Biochemist: The target is O-acetyl-ADP-ribose deacetylase (regulator of RNase III) from Actinomycetes.

Target sequence: MMEIELVQGDITAVRVDAIVNAANSSLLGGGGVDGAIHRRGGSAILAECRALRASRYGRGLPTGQAVATTAGNLPASWVVHTVGPVWSASEDRSSLLRDCYANSLRVADELGATSVAFPLISAGIYRWPVEDAVRQALAVLTAARPTTVTRARLVLFDATTHATAVGVRERLRDDRPTIGDGESDGESDGSGRPA

Starting minibinder: SLEELFEKEFKKLDELMKKFKKMSKEEALKELIDFIEDFEEEFDVFLYDKKEAEIMVKDINFSPNDLAKEIKGIMKNYKKEELEELKK

Predicted complex (target, then binder):
């Protein structure tokens, strides 16, 4: 099974084979994670995005879809751009959000990536509720069976969001035995003895 | 020139944004969608998904001004790439 890590930090500094970008349909950059990726990754990323816009994606990248470019100066081989849905209280658009994770993972796997970093897609200016955005990400990633990807990192910008993600994962793990999950307690008193 | 065409579009968007305080949210959204369609037609490109723009303004109360700023950012990157292409 693929290992899933919850990491607090700056996704542009994470060392993985593929970094997933929360892009917009234009592929021409934006704010947030997208802006940081283009600033740190350099002009090669935008140049490849523009080439995609001049050819295969002339009408933009549809919501839920994913496409790869060079990672430029980022500590990765590829950026996988995906377009998350804007959150709606009146329309359930969760399947599009799940598609972002599934399609980004598939693209990374097809490229031969062994590790992938994901931002919390749609939780920025698209205002997807953070707890549900984490739940959707973990639902897809825990069910996934990629061929080359062995490690996925969900990168959370701040401590509050990271704590939310930890809590969501603990609730989802209530339905699963904890055998062989690789967690180790470095303290010898983990035998259940009273403090 | 290409630079003049982009500057014309930036000026149009800036002038529209100045009017937002005098418009309803629905009226401002219509004007933004019209701007997007005109830009896309003029440059034969995709600028912004109109359904996503509607959801941002109507469903999550994203101000028309904030949406226009996102659109402007995309336009700036498009201009930057076009001008870099010309220098090669």
């Amino acid at each position: 099974m693929m290992e899933i890590e919850l990491v607090q930090g700056d996704i542009t500094a994470v060392r993985v084979d593929a970094i997933v970008n929360a892009a917009n349909s234009s592929l021409l950059g934006g704010g947030g994670v997208d802006g940081a990726i283009h600033r740190r990754g350099g002009s090669a990323i935008l140049a490849e995005c523009r080439a995609l816009r001049a050819s295969r994606y002339g009408r933009g990248l549809p919501t839920g879809q994913a496409v790869a470019t060079t990672a430029g100066n980022l500590p990765a081989s590829w950026v996988v751009h995906t377009v998350g849905p804007v959150w709606s209280a009146s329309e359930d658009r969760s399947s599009l959000l799940r598609d972002c994770y599934a399609n980004s993972l598939r693209v990374a796997d097809e490229l031969g990536a062994t590790s992938v970093a994901f931002p919390l897609i749609s939780a920025g200016i698209y205002r997807w509720p953070v707890e549900d955005a984490v739940r959707q990400a973990l639902a897809v990633l825990t069910a996934a069976r990629p061929t080359t990807v062995t490690r996925a990192r969900l990168v959370l910008f701040d401590a509050t969001t990271h704590a939310t993600a930890v809590g969501v994962r603990e609730r989802l793990r209530d339905d699963r035995p904890t055998i062989g999950d690789g967690e180790s307690d470095g303290e010898s008193d983990g035998s259940g003895r009273p403090a | 020139s290409l630079e003049e065409l982009f500057e014309k579009e930036f000026k149009k968007l800036d002038e529209l944004m100045k009017k937002f305080k005098k418009m309803s949210k629905e009226e401002a959204l219509k004007e933004l969608i019209d701007f997007i369609e005109d830009f896309e037609e003029e440059f034969d490109v995709f600028l912004y998904d109109k359904k996503e723009a509607e959801i941002m303004v109507k469903d999550i109360n994203f101000s028309p001004n904030d949406l226009a700023k996102e659109i402007k950012g995309i336009m700036k990157n498009y201009k930057k790439e076009e001008l870099e292409e010309l220098k090669k």

Structural biologist: All structures and binding outcomes here come from computation, and none has been measured.

Biochemist: What does N61T do? The binder's Asn61 sits in a loop and only grazes the target's Arg127.

Structural biologist: It ranks lower than the starting design, which remains the current lead. Thr61 makes no lasting contact, and packing against the target's Ser88 and Arg50 loosens elsewhere. The cause may be indirect, perhaps a change in loop shape.

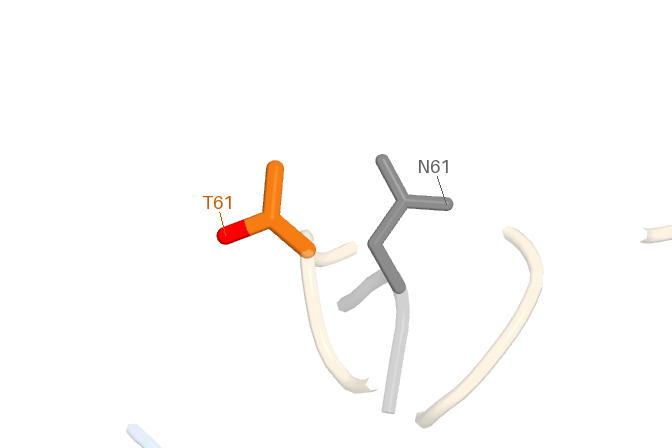
N61T, with no target residue near enough to draw; close-ups show old side chains in gray, new ones in orange and target residues in blue. Throughout, dashed lines are the polar contacts of just the one model drawn; the text counts only contacts that most of the models share.

Biochemist: And I60A+F62V+I74T? Ile60, in helix 3, touches the target's Val86, Trp87, Tyr126 and Arg127. Phe62, in a loop, rests on Arg127, and Ile74, in helix 4, on Asn24, Ser26 and Leu28.

Structural biologist: The mutant comes out ahead in the prediction and becomes the current lead. Ala60 keeps only Arg127, Val62 touches both Ile125 and Arg127, and Thr74 keeps Leu28 while hydrogen-bonding to the target's Gly29 backbone. Smaller side chains may fit these target loops better, but no single mutation can be credited.

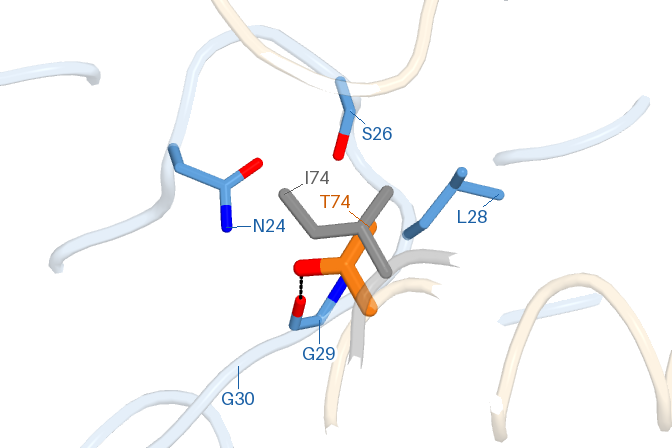
I74T beside the target's Asn24, Ser26, Leu28 and Gly29.

Biochemist: What about D49P, where the binder's loop residue Asp49 just brushes the target's Ser25?

Structural biologist: It is predicted to be neutral, so we keep the current lead. Pro49 lies against the target's Asn24, but the binder's Glu52 loses its salt bridge to Arg93. Gains and losses may cancel.

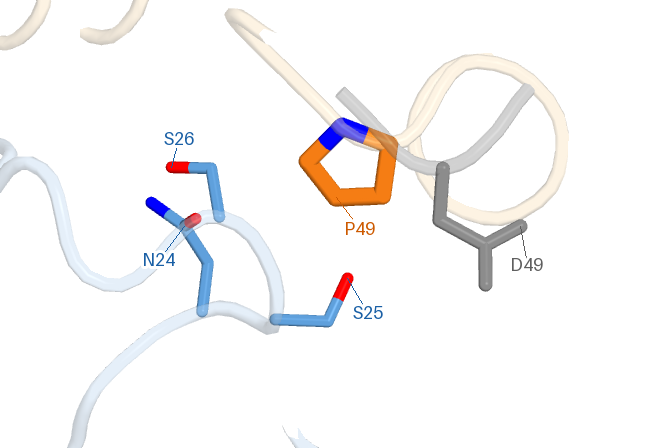
D49P near the target's Asn24, Ser25 and Ser26.

Biochemist: Glu81, in the binder's helix 4, lies against the target's Leu46 and Arg50. How does E81F fare?

Structural biologist: It ranks about level and is not kept. Phe81 holds both contacts and adds the target's Ala47, so the ring seems to fit without offering a net gain.

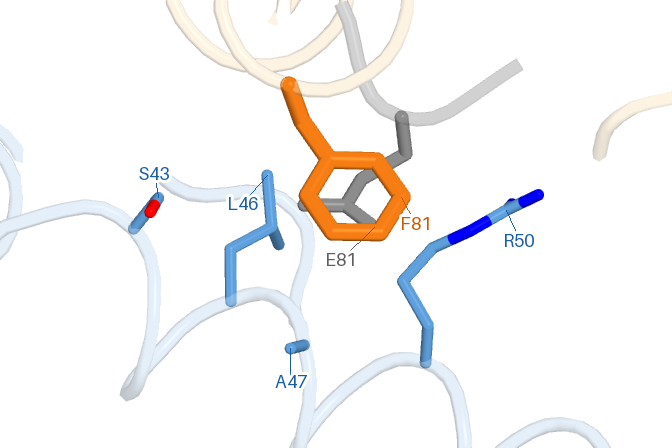
E81F with the target's Leu46, Ala47 and Arg50.

Biochemist: Take E70R+E81R+E82K, all in helix 4. Glu70 touches the target's Ile125 and hydrogen-bonds to its Gly31 backbone, Glu81 meets Leu46 and Arg50, and Glu82 forms a salt bridge with Arg50.

Structural biologist: That scores far below the current lead and is dropped. The prediction cannot place this mutant reliably, so there are no new contacts to read. Repulsion from the target's Arg50 and Arg53 is plausible, though the three charge reversals cannot be separated here.

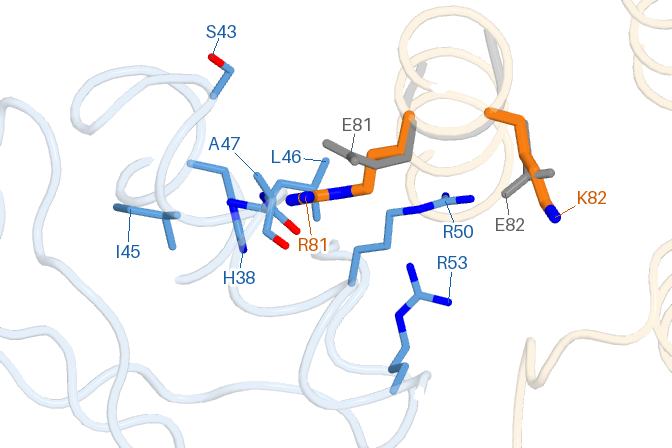
E81R+E82K, overlaid on the earlier design's pose, near the target's Leu46, Arg50 and Arg53.

Biochemist: What if E81I replaces the glutamate that leans on the target's Leu46 and Arg50?

Structural biologist: The ranking hardly moves, and the current lead stands. Like phenylalanine, Ile81 keeps those contacts and reaches the target's Ala47. Extra nonpolar surface here apparently buys little.

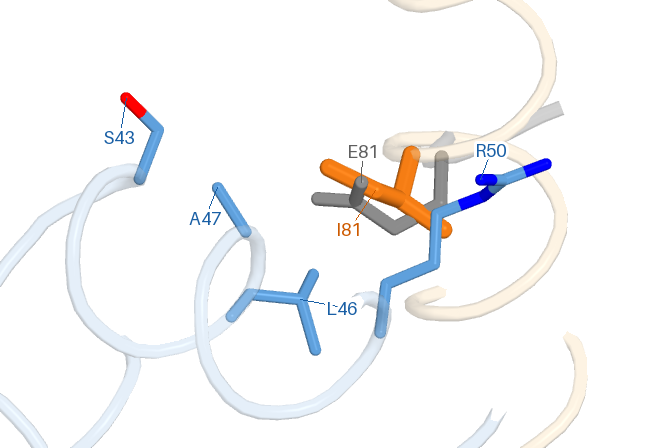
E81I with the target's Leu46, Ala47 and Arg50.

Biochemist: The binder's Asn77, also in helix 4, hydrogen-bonds to the target's Leu28 backbone and touches Leu28 and Leu46. What happens with N77A?

Structural biologist: It is predicted to impair binding severely and is discarded. Ala77 scarcely reaches Leu28, and the binder's Glu70 also loses its bond to Gly31. A methyl group is probably too short to anchor the helix here.

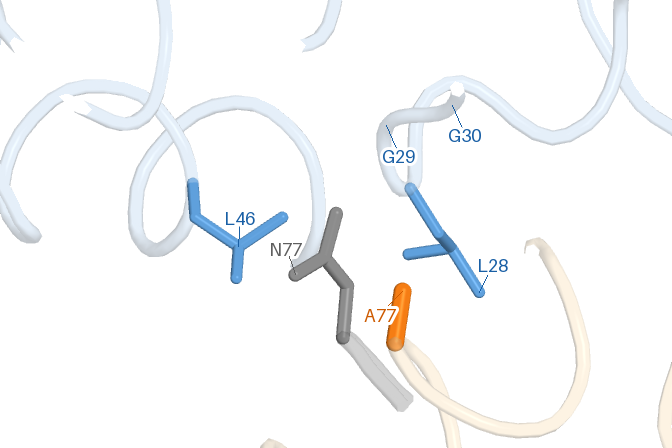
N77A near the target's Leu28, Gly29, Gly30 and Leu46.

Biochemist: And I55R? Ile55, in helix 3, rests on the target's Val86.

Structural biologist: This mutant ranks higher and takes over as the current lead. Arg55 still touches Val86, but it sits near the like-charged Arg93, so its own contacts don't explain the gain. The target's Arg93 swaps its salt bridge from the binder's Glu52 to Asp59, and the binder's Leu47 gains a backbone hydrogen bond to Ser26. Those shifts might contribute.

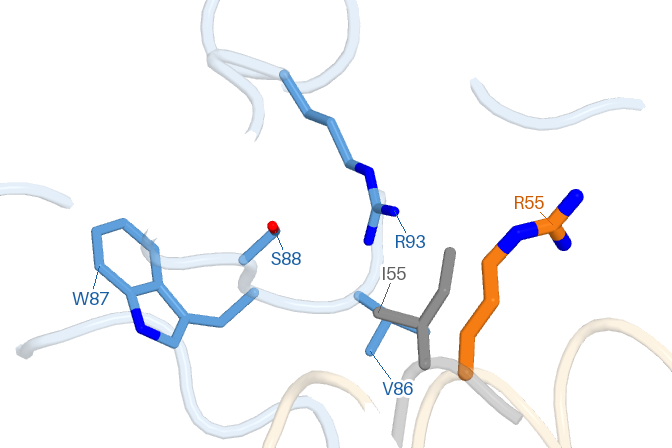
I55R beside the target's Val86, Ser88 and Arg93.

Biochemist: In this lead, Asn77 hydrogen-bonds to the target's Leu28 backbone and to His38, which it also lies against. What does N77W do?

Structural biologist: It is predicted to improve binding, and the mutant is now the current lead. Trp77 spreads over the target's Gly29, Gly30, Gly35, His38 and Arg39, and hydrogen-bonds to the Gly30 backbone. Glycines leave backbone exposed, which likely suits a broad ring carrying a hydrogen-bond donor. Alanine offered neither feature.

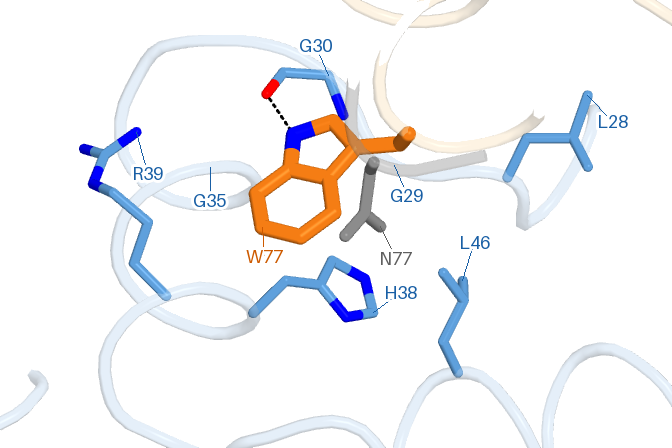
N77W with the target's Gly29, Gly30, Gly35, His38 and Arg39.

Biochemist: What about E81R alone? The binder's Glu81 now forms salt bridges with the target's Arg50 and Arg53, besides touching Leu46 and Arg50.

Structural biologist: It comes out far behind in the prediction, so Glu81 stays. Arg81 still touches Arg50, but the salt bridges give way to neighboring positive charges. Repulsion would explain why it fares so much worse than the uncharged replacements, although those were made before Glu81 had these bridges.

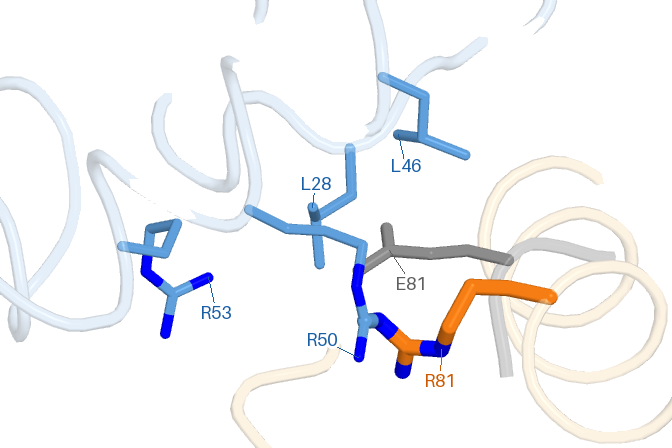
E81R near the target's Leu46, Arg50 and Arg53.

Biochemist: Its neighbor Glu82 also pairs with the target's Arg50. How does E82Y compare?

Structural biologist: The mutant ranks much lower and is set aside. Tyr82 lies against Arg50 but cannot form the salt bridge, which suggests that charge matters more here than contact alone.

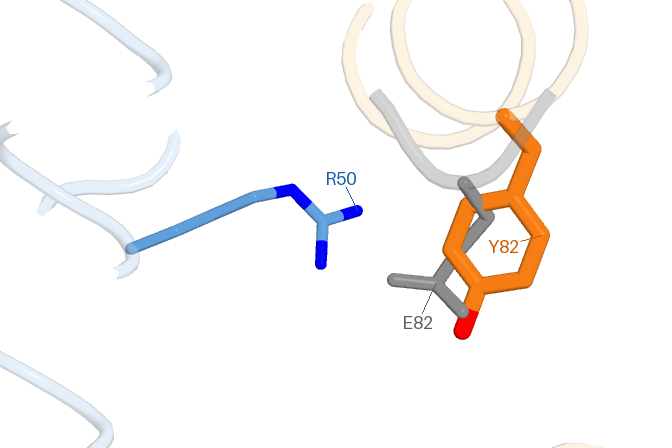
E82Y beside the target's Arg50.

Biochemist: The binder's Val62 sits against the target's Ile125 and Arg127. What is the effect of V62T?

Structural biologist: It is predicted to be strongly deleterious, so valine remains. Thr62 keeps Ile125 and hydrogen-bonds to its backbone, but lets go of Arg127. Since the two side chains are similar in shape, this site probably prefers a nonpolar one.

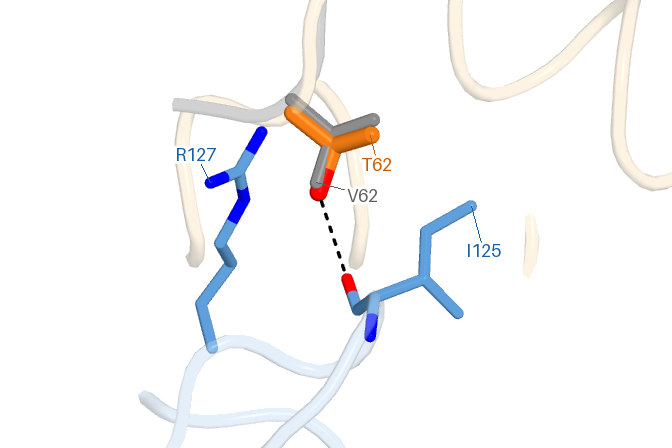
V62T with the target's Ile125 and Arg127.

Biochemist: Consider L47F+N61S+E81Y. In the binder's loops, Leu47 makes a backbone hydrogen bond to the target's Ser26, and Asn61 skims Arg127. Glu81 touches Leu46 and bridges to Arg50 and Arg53.

Structural biologist: Together they score far below the current lead, and none is kept. Phe47 and Ser61 preserve the old contacts. Tyr81 touches the target's Leu46, Ala47 and Arg50 without the salt bridges, and the binder's Glu85 loses Arg50 too. Lost charge pairing may be responsible, but Phe81 and Ile81 were tolerated earlier, and the other two mutations could contribute.

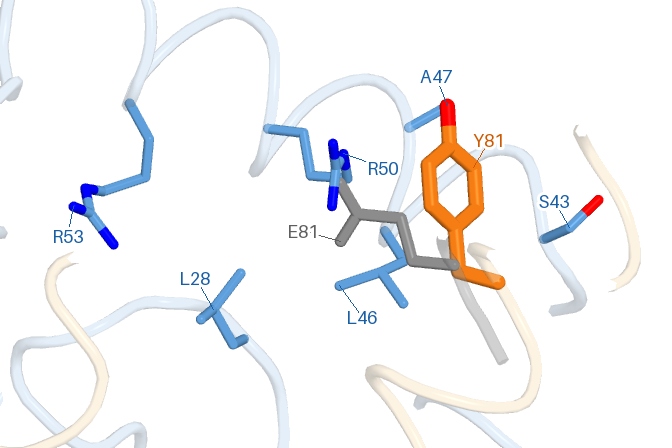
E81Y near the target's Leu46, Ala47, Arg50 and Arg53.

Biochemist: And E85F? Glu85, farther along helix 4, lies against the target's Arg50 and forms a salt bridge with it.

Structural biologist: The prediction puts it far behind, and it is not adopted. Phe85 finds no stable contact, and the binder's Glu81 loses its bridges to Arg50 and Arg53 as well. These glutamates seem to work as a group.

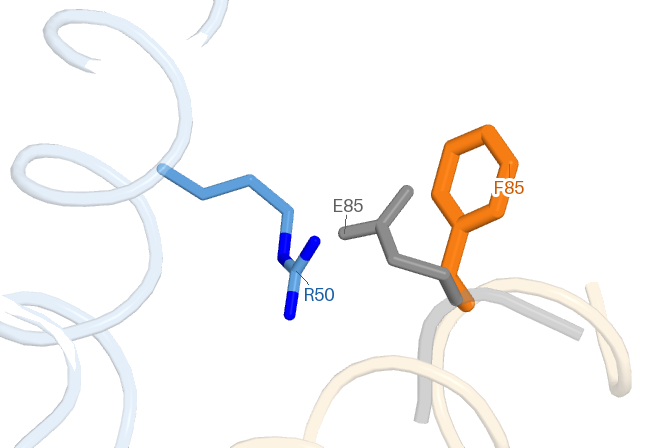
E85F near the target's Arg50.

Biochemist: The binder's Ala60 touches the target's Arg127. What does A60S do?

Structural biologist: It ranks far lower, so alanine stays. Ser60 keeps that contact and hydrogen-bonds to the target's Trp87 backbone, while its own backbone bonds to Arg127. Farther off, the binder's Glu81 loses its bridge to Arg53, and Glu85 its bridge to Arg50. The local contacts don't explain the drop, though the hydroxyl may cost more to bury than it returns, or may shift the binder.

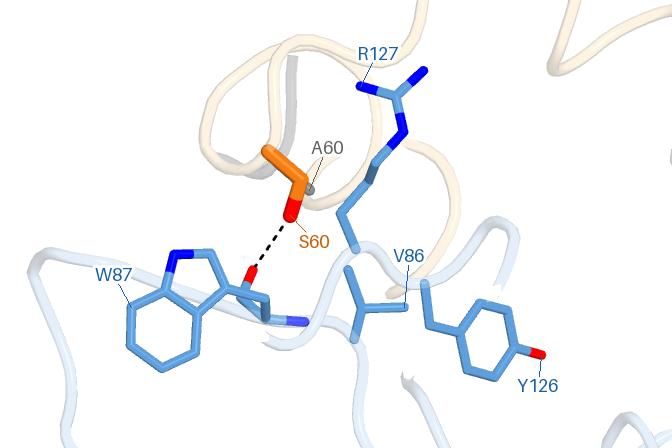
A60S with the target's Val86, Trp87, Tyr126 and Arg127.

Biochemist: How about R55Y+V62I+Y78F? Arg55 now touches the target's Val86 and Arg93 and pairs with Glu91. Val62 contacts Ile125 and Arg127, and Tyr78, in helix 4, rests on Leu28.

Structural biologist: The combination is predicted to be neutral, leaving the current lead in place. Tyr55 touches Val86, Ser88, Glu91 and Arg93 and hydrogen-bonds to Glu91, while Ile62 and Phe78 keep their predecessors' contacts. Each may be a fair substitute, although opposing effects could be hidden.

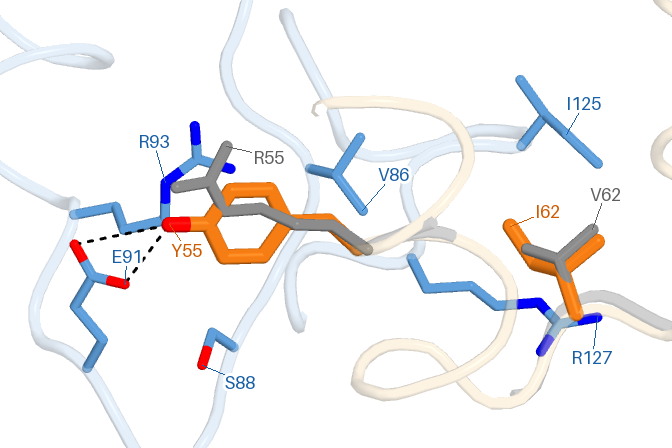
R55Y+V62I near the target's Val86, Glu91, Arg93, Ile125 and Arg127.

Biochemist: Glu52, in the binder's helix 3, touches the target's Val86 and forms a salt bridge with Arg93. What comes of E52M?

Structural biologist: It scores about the same as the current lead and is not carried forward. Met52 lies against the target's Val86 and Tyr126, and the binder's Asp59 takes over pairing with Arg93, which may offset the lost charge.

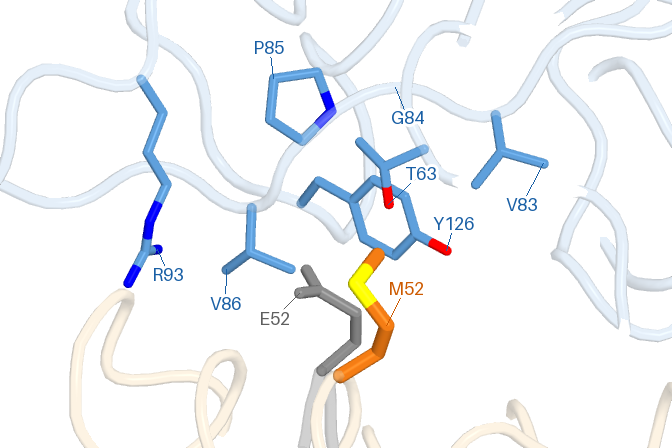
E52M with the target's Val86, Arg93 and Tyr126.

Biochemist: Which design is best overall?

Structural biologist: The one carrying I55R+I60A+F62V+I74T+N77W. It ranks far higher than the starting design, and its interface is predicted with confidence.

Final sequence: SLEELFEKEFKKLDELMKKFKKMSKEEALKELIDFIEDFEEEFDVFLYDKKEAERMVKDANVSPNDLAKEIKGTMKWYKKEELEELKK

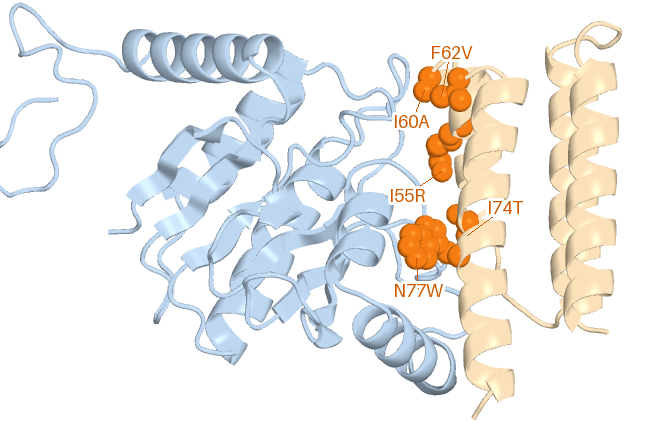
The final complex, with the target in pale blue, the binder in pale orange and side chains that differ from the start as orange spheres.

Biochemist: So what does this target want from a binder?

Structural biologist: Along the binder's helix 4, the predictions favor glutamates at 81, 82 and 85, facing the target's Arg50 and Arg53. They also favor tryptophan at 77, covering the glycine-rich surface by His38. Nearby, the binder's Thr74 bonds to the target's Asn24 and Gly29, and an aromatic ring at 78 covers Leu28.

On the other side, they favor alanine at 60 and a branched nonpolar residue at 62, against the target's Arg127 and Ile125. Arginine is preferred to isoleucine at 55, and position 52 accepts glutamate or methionine by the target's Val86. The binder's Phe46, Met56, Asp59 and Asp66 also make contacts, but are never varied.

The predictions argue against positive charge facing Arg50, aromatic replacements for Glu82 or Glu85, alanine at 77, threonine at 61, and serine at 60 or threonine at 62, even though those last two form new hydrogen bonds.